Side-chain replacements in a nanobody against a bacterial HEPN domain-containing protein

The target is a bacterial HEPN domain-containing protein: MTEEQKALVNKAKDSIRAAELLFNDGFYEFAVSRTYYAMFYIAESMLLQLDLSFSKHSAVIANFGKEFVKTGKIPEKFHQYLIEAQNIRNIGDYDVIRRISRKEAEIEIGRAKEFLELIDKNNEY

The starting nanobody, numbered sequentially along its chain: QVQLQESGGGLVQAGGSLRLSCKASGILSSSNALTWYRQAPGKERELVALILNDGFILTVDSVKGRFTISRDNVQNTVYLEMNNLKPEDTAVYYCNARRFSDGSSYWGQGTQVTVSS

Predicted starting complex, target first:
């Protein structure tokens, strides 16, 4: 991995730790925001393997699906995780009626950890 | 490893303002949180405001609009601007630093804020 890819993986690891801190203090909406960024950084790191980078979040998410999921390189669930994490982050940021539950935040932290495992399992991509 | 030094506490009349400072010495990783907590007599310590190194801010509802957290990454200093102070804001205010690379947590000694009517 390049230095830029390593930096993105480290940002993802630190985002998961930040999510756990916020989760333990009962700030579930903020925890899920950090889990989204963890997944996003891994997606960016993987796209850099293909010499691809994008300035917009939507372009990163779309090209992650195109280059890794539609090609069969990784299971479709990872694209779904990333899309759902973005949606849940938006609900938590703006929806004064719907709160993010402890269980939802715990699931998102687990999904972010699964994303991180992609780096270990796909050393050759 | 990381040492925290709070300052800026004191006695102020209701409606007044104070600015708390906390300087972190030692090594914080590129990914960290700086947080203000407070503890009133007979109560549990509570989070007041948090700021991440990337600028993400959390402020609890009881002080939202009155307190502002900020940080100076060059000086490794976190601030709490407290405006429109109320007697219920009386507490010892603690600075906390969390280094995300290894999960370490560091506390300052606290600074007393007293708001008189």
């Amino acid at each position: 991995m390049t230095e830029e890819q390593k930096a993105l993986v480290n940002k993802a690891k630190d985002s998961i730790r930040a999510a756990e801190l916020l989760f333990n203090d009962g700030f579930y909406e903020f925890a899920v925001s950090r889990t989204y960024y963890a997944m996003f950084y891994i997606a960016e790191s993987m796209l850099l393997q293909l010499d691809l980078s994008f300035s917009k979040h939507s372009a990163v998410i779309a090209n992650f699906g195109k280059e890794f999921v539609k090609t069969g390189k990784i299971p479709e669930k990872f694209h779904q995780y990333l899309i759902e994490a973005q949606n849940i982050r938006n609900i938590g940021d703006y929806d004064v009626i719907r709160r993010i539950s402890r269980k939802e935040a715990e699931i998102e932290i687990g999904r972010a950890k699964e994303f991180l495992e992609l780096i270990d399992k796909n050393n050759e991509y | 490893q990381v040492q925290l030094q709070e300052s800026g506490g004191g006695l102020v009349q209701a409606g007044g303002s104070l600015r708390l400072s906390c300087k972190a010495s030692g090594i914080l990783s590129s990914s960290n949180a700086l947080t203000w907590y407070r503890q009133a007599p007979g109560k549990e310590r509570e989070l007041v405001a948090l700021i991440l190194n990337d600028g993400f801010i959390l402020t609890v509802d009881s002080v939202k609009g009155r307190f502002t957290i900020s940080r100076d990454n060059v000086q490794n200093t976190v601030y709490l601007e407290m405006n429109n102070l109320k007697p219920e804001d009386t507490a010892v205010y603690y600075c906390n630093a969390r280094r995300f690379s290894d999960g370490s947590s560091y506390w300052g000694q606290g600074t007393q804020v007293t708001v008189s009517s």

Every structure and binding effect described here is predicted by computation, not measured.

The first candidate is S31R/D54V/F100Y. Binder Ser31, in CDR1, grazes target Asp14; Asp54, in CDR2, forms a salt bridge with target Arg34; and Phe100, in CDR3, lies against the target's helical Asp14, Arg17, Ala18 and Leu21, with a backbone hydrogen bond to Arg17. The predicted effect is strongly negative, and no reliable pose emerges. Valine cannot keep the salt bridge, but the other replacements may share the blame.

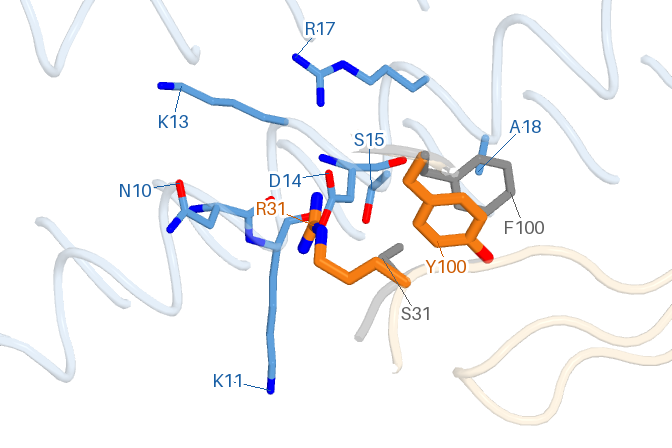
F100Y and S31R overlaid on the starting pose near target Asp14, Arg17 and Ala18, with old side chains gray, new ones orange and target residues blue. Dashes in these pictures mark polar contacts in a single prediction; a bond that most other predictions lack is treated as absent in the text.

S31P/F56V/F100Y changes Ser31 and Phe100 along with CDR2's Phe56, which rests on target Phe30. It is far inferior by the score and cannot be placed with confidence. Valine may be too short to replace the contact between the two rings.

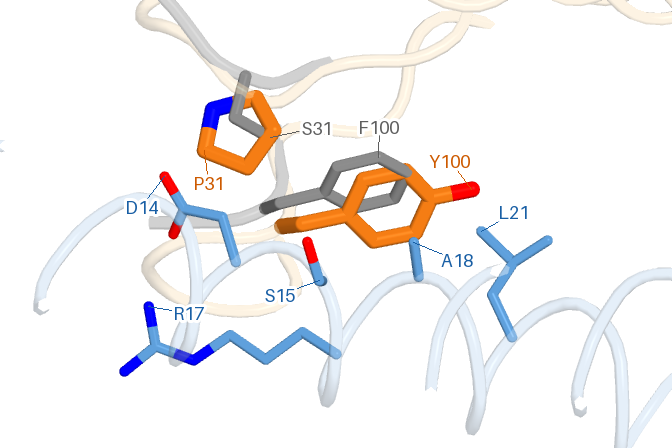
F100Y and S31P overlaid on the starting pose near target Asp14, Arg17 and Leu21.

S31R/F56L alters the binder's contacts with target Asp14 and Phe30 while sparing Phe100. It is expected to hurt badly, and the pose is again uncertain. Either the long arginine or the loss of the ring could be responsible.

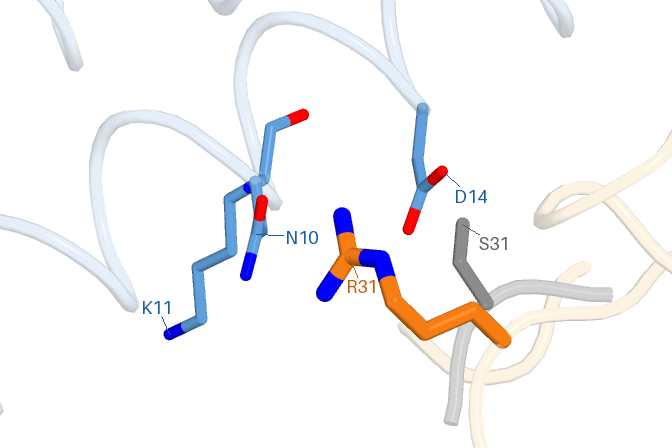
S31R overlaid on the starting pose near target Asn10, Lys11 and Asp14.

S31L replaces only the serine that brushes target Asp14. The predicted effect is positive, and this becomes the working design. Leu31 has no lasting contact with the target, so contacts do not explain the gain.

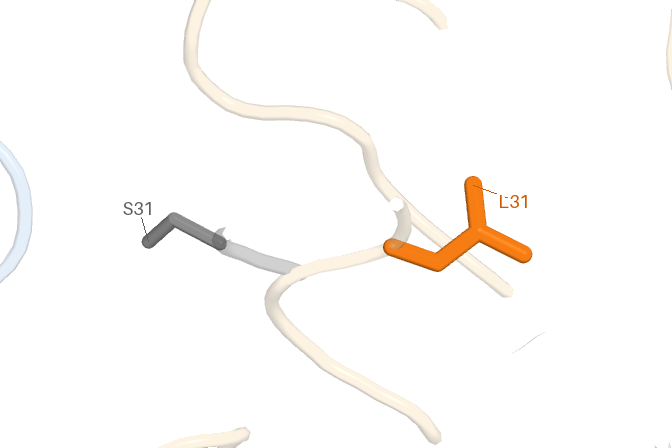
S31L, with the old binder overlaid on the new pose and no target residue close enough to draw.

L31M/S101R changes that leucine and CDR3's Ser101, which lightly touches target Arg17. By the score it is about level, and the working design stays. Neither new side chain engages the target steadily, though binder Asn32 gains a hydrogen bond to target Asp14.

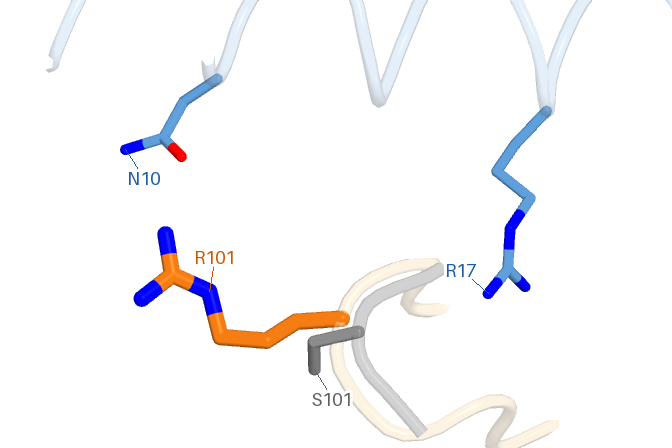
S101R with target Asn10 and Arg17.

L52F/L58F enlarges two CDR2 leucines: Leu52 on target Ala18, and Leu58 on target Phe27 and Phe30. This candidate is inferior by the score. Both rings keep those partners and reach target Leu22, but binder Leu50 loses target Leu21 and binder Phe56 loses target Phe30. Together the rings may crowd out their neighbors.

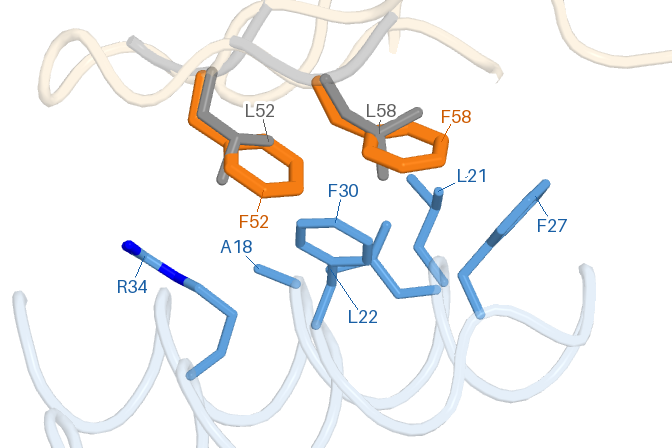
L52F and L58F among target Ala18, Leu22, Phe27 and Phe30.

G103P replaces a CDR3 glycine that has no stable target contact. The predicted effect is large and negative. Proline makes no steady contact either, so the interface offers no explanation; its rigid backbone may suit this version of the loop poorly.

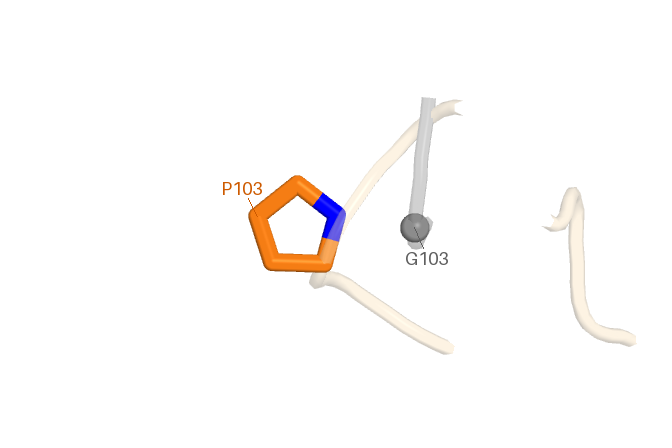
G103P, with no target residue close enough to draw.

L58Q/R98I changes the leucine on target Phe27 and Phe30, and CDR3's Arg98, which leans on target Leu21. The pair is expected to hurt. Ile98 retains Leu21, but Gln58 keeps only Phe30, suggesting that a polar amide covers the aromatic patch less well than leucine.

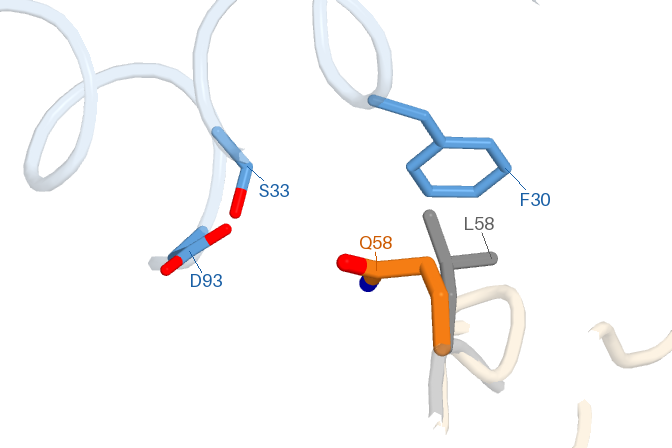
L58Q near target Phe30, Ser33 and Asp93, with the old binder overlaid on the new pose.

D54T/L58M/F100L alters the salt bridge to target Arg34, the leucine on target Phe27 and Phe30, and the ring on target Asp14, Arg17 and Ala18. The predicted effect is negative, and the pose shifts. Thr54 now hydrogen-bonds to target Asp14, Met58 meets target Leu22, Phe30 and Arg34, and Leu100 touches target Arg17 and Leu21. Framework residues Tyr37 and Leu47 gain contacts, while binder Leu50, Phe56 and Val60 lose theirs. The original side chains probably help fix the binder's orientation.

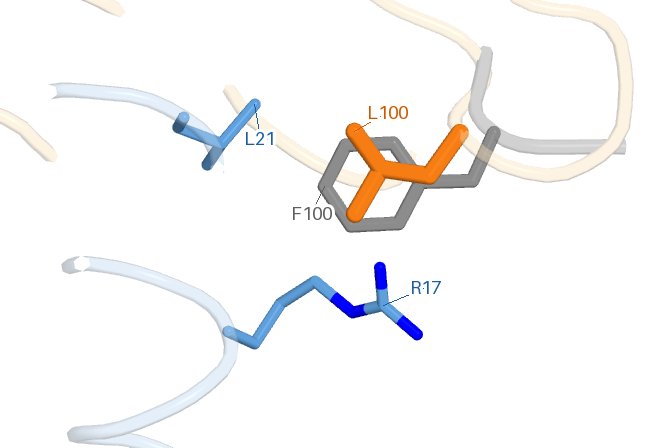
F100L near target Arg17 and Leu21, with the old binder overlaid on the new pose.

L52R/D54S/F56W changes CDR2 where Leu52 meets target Ala18, Asp54 pairs with target Arg34, and Phe56 now lies on both Phe30 and Arg34 of the target. It is far inferior by the score, with no dependable pose. Adding a positive charge near Arg34 while removing its acidic partner is a plausible cause, as is tryptophan's bulk.

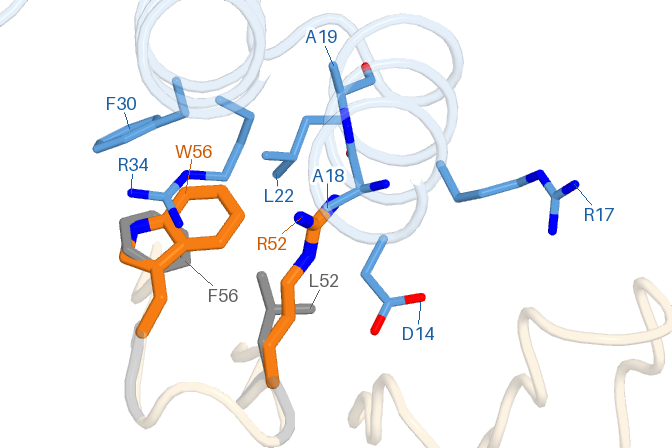
L52R and F56W overlaid on the earlier pose near target Ala18, Phe30 and Arg34.

L52F/S105E replaces the leucine on target Ala18 and a CDR3 serine with no steady contact. The candidate is superior by the score and becomes the working design. Phe52 spans target Ala18, Leu22 and Arg34, binder Phe100 regains target Leu21, and Glu105 stays clear of the target. The ring may fit better when position 58 remains leucine, although a contribution from the glutamate cannot be excluded.

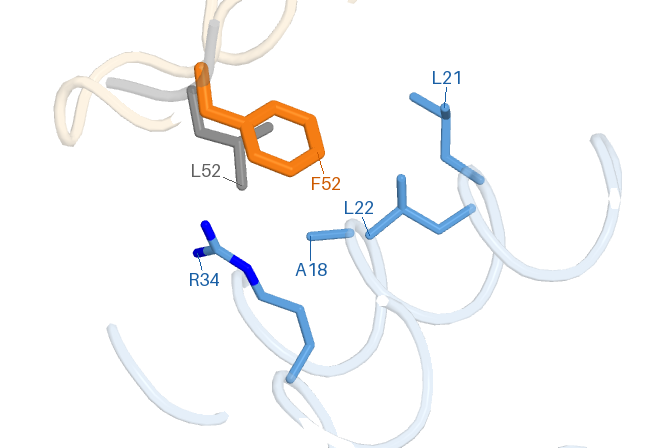
L52F with target Ala18, Leu21, Leu22 and Arg34.

L50V shortens the CDR2 leucine that sits on target Leu21. It is expected to hurt. Val50 only skims target Leu22, binder Phe52 trades target Arg34 for Leu21, and binder Phe100 loses Leu21. The longer leucine probably supports the arrangement of both rings.

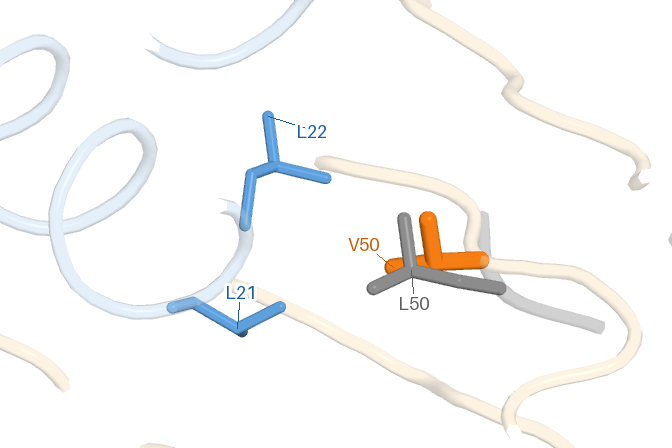
L50V with target Leu21 and Leu22.

N53D/R98H/G103P changes CDR2's Asn53, which has no stable contact, Arg98 on target Leu21, and Gly103, now just touching target Arg17. The predicted effect is positive, and all three enter the working design. Asp53 makes no steady contact, His98 keeps Leu21, and Pro103 settles against Arg17. Binder Tyr37 gains target Asp25, while binder Leu50 loses Leu21. Proline was strongly unfavorable in an earlier design, so its effect seems to depend on the surrounding sequence.

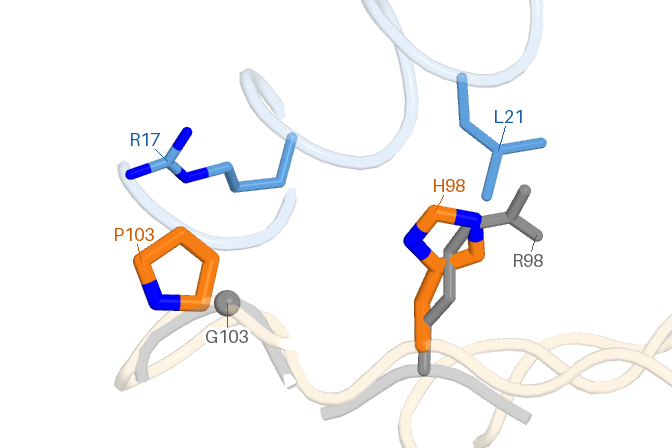
R98H and G103P with target Arg17 and Leu21.

F100L/P103I replaces the ring covering target Asp14, Arg17, Ala18 and Leu21, and the proline on Arg17. By the score it is much inferior. Ile103 still touches Arg17, but Leu100 no longer reaches Leu21. A smaller side chain at 100 and a looser loop could both contribute.

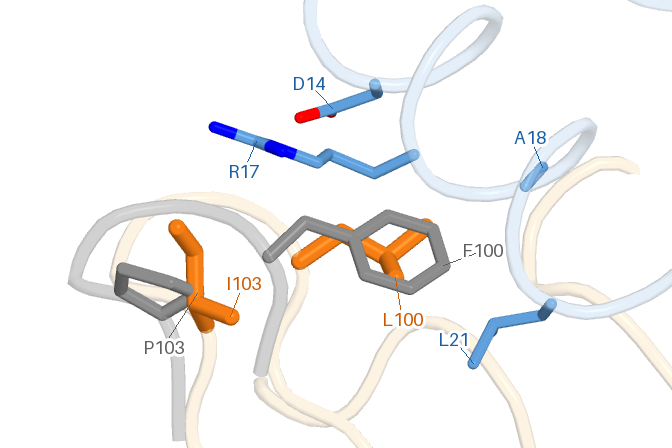
F100L and P103I with target Asp14, Arg17, Ala18 and Leu21.

F56K/F100M removes the ring on target Phe30 and Arg34 and the ring along the target helix from Asp14 to Leu21. It is expected to hurt greatly, and no trustworthy pose results. Flexible chains may substitute poorly for flat rings, and lysine could repel Arg34.

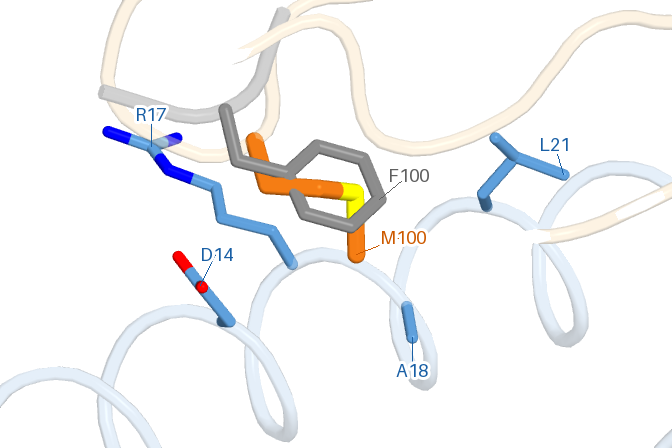
F100M overlaid on the earlier pose near target Asp14, Arg17, Ala18 and Leu21.

D54L/F100W changes the partner of target Arg34 and the same ring on the helix. The predicted effect is strongly negative. Trp100 keeps phenylalanine's contacts and makes a backbone hydrogen bond to target Arg17, but Leu54 merely brushes target Asp14. Binder Phe52 also loses target Arg34, and binder Pro103 loses Arg17. The missing salt bridge is a likely cause, though the larger ring may disturb its neighbors too.

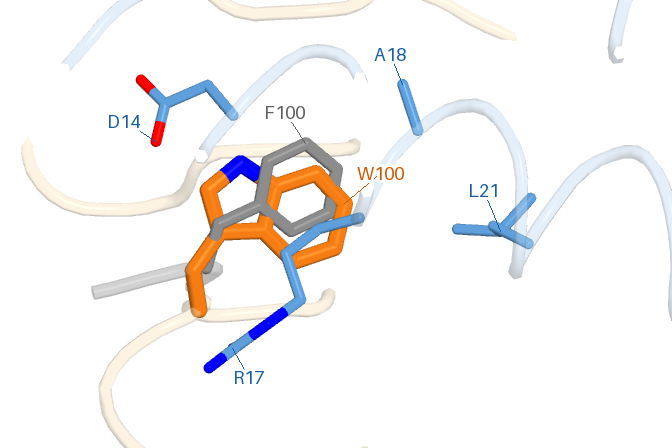
F100W with target Asp14, Arg17, Ala18 and Leu21.

H98R/P103G returns the histidine on target Leu21 and the proline on target Arg17 to their starting identities. The reversal is inferior by the score. Arg98 keeps Leu21, but Gly103 lets go of Arg17 and binder Tyr37 loses target Asp25. Since Asp53 remains, histidine and proline appear useful as a pair, with their separate shares unresolved.

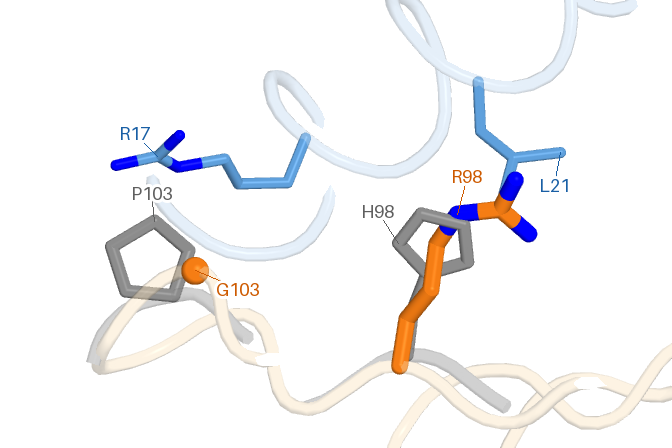
H98R and P103G with target Arg17 and Leu21.

The best design carries S31L/L52F/N53D/R98H/G103P/S105E. It is far superior to the start by the score, and its interface is predicted with confidence: QVQLQESGGGLVQAGGSLRLSCKASGILSSLNALTWYRQAPGKERELVALIFDDGFILTVDSVKGRFTISRDNVQNTVYLEMNNLKPEDTAVYYCNAHRFSDPSEYWGQGTQVTVSS

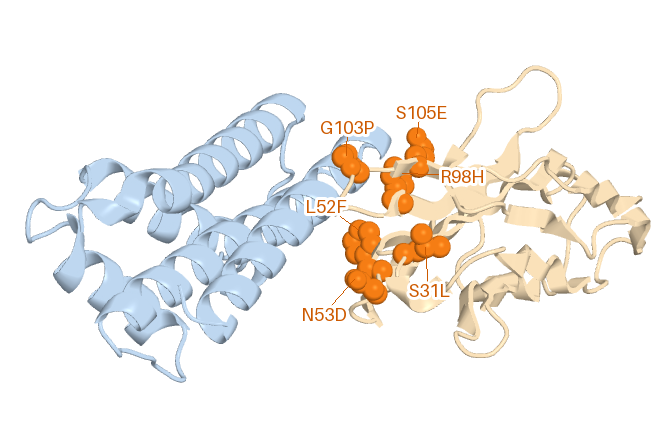
The final complex, with the target pale blue, the binder pale orange and the side chains that differ from the start as orange spheres.

The predictions favor a binder that covers this target's hydrophobic surface and offers an acid to its Arg34. Binder Phe100 lies along target Asp14, Arg17, Ala18 and Leu21, flanked by His98 on Leu21 and Pro103 on Arg17. In CDR2, Phe52 spans target Ala18, Leu22 and Arg34, Asp54 supplies the salt bridge, and Phe56 rests on target Phe30 and Arg34. Binder Leu58, with framework Leu47 and Val60, covers the target's loop residue Phe27, and framework Tyr37 hydrogen-bonds to target Asp25. Leucine is preferred to valine at binder position 50 and to serine at 31, though neither holds a steady contact in the final model.

The predictions argue against giving up the acid at binder position 54, the phenylalanines at 56 and 100, or the leucine at 58. Every candidate that does so fares worse, although each carries other replacements as well. Proline at 103 is favored only in the later sequence, where it accompanies His98.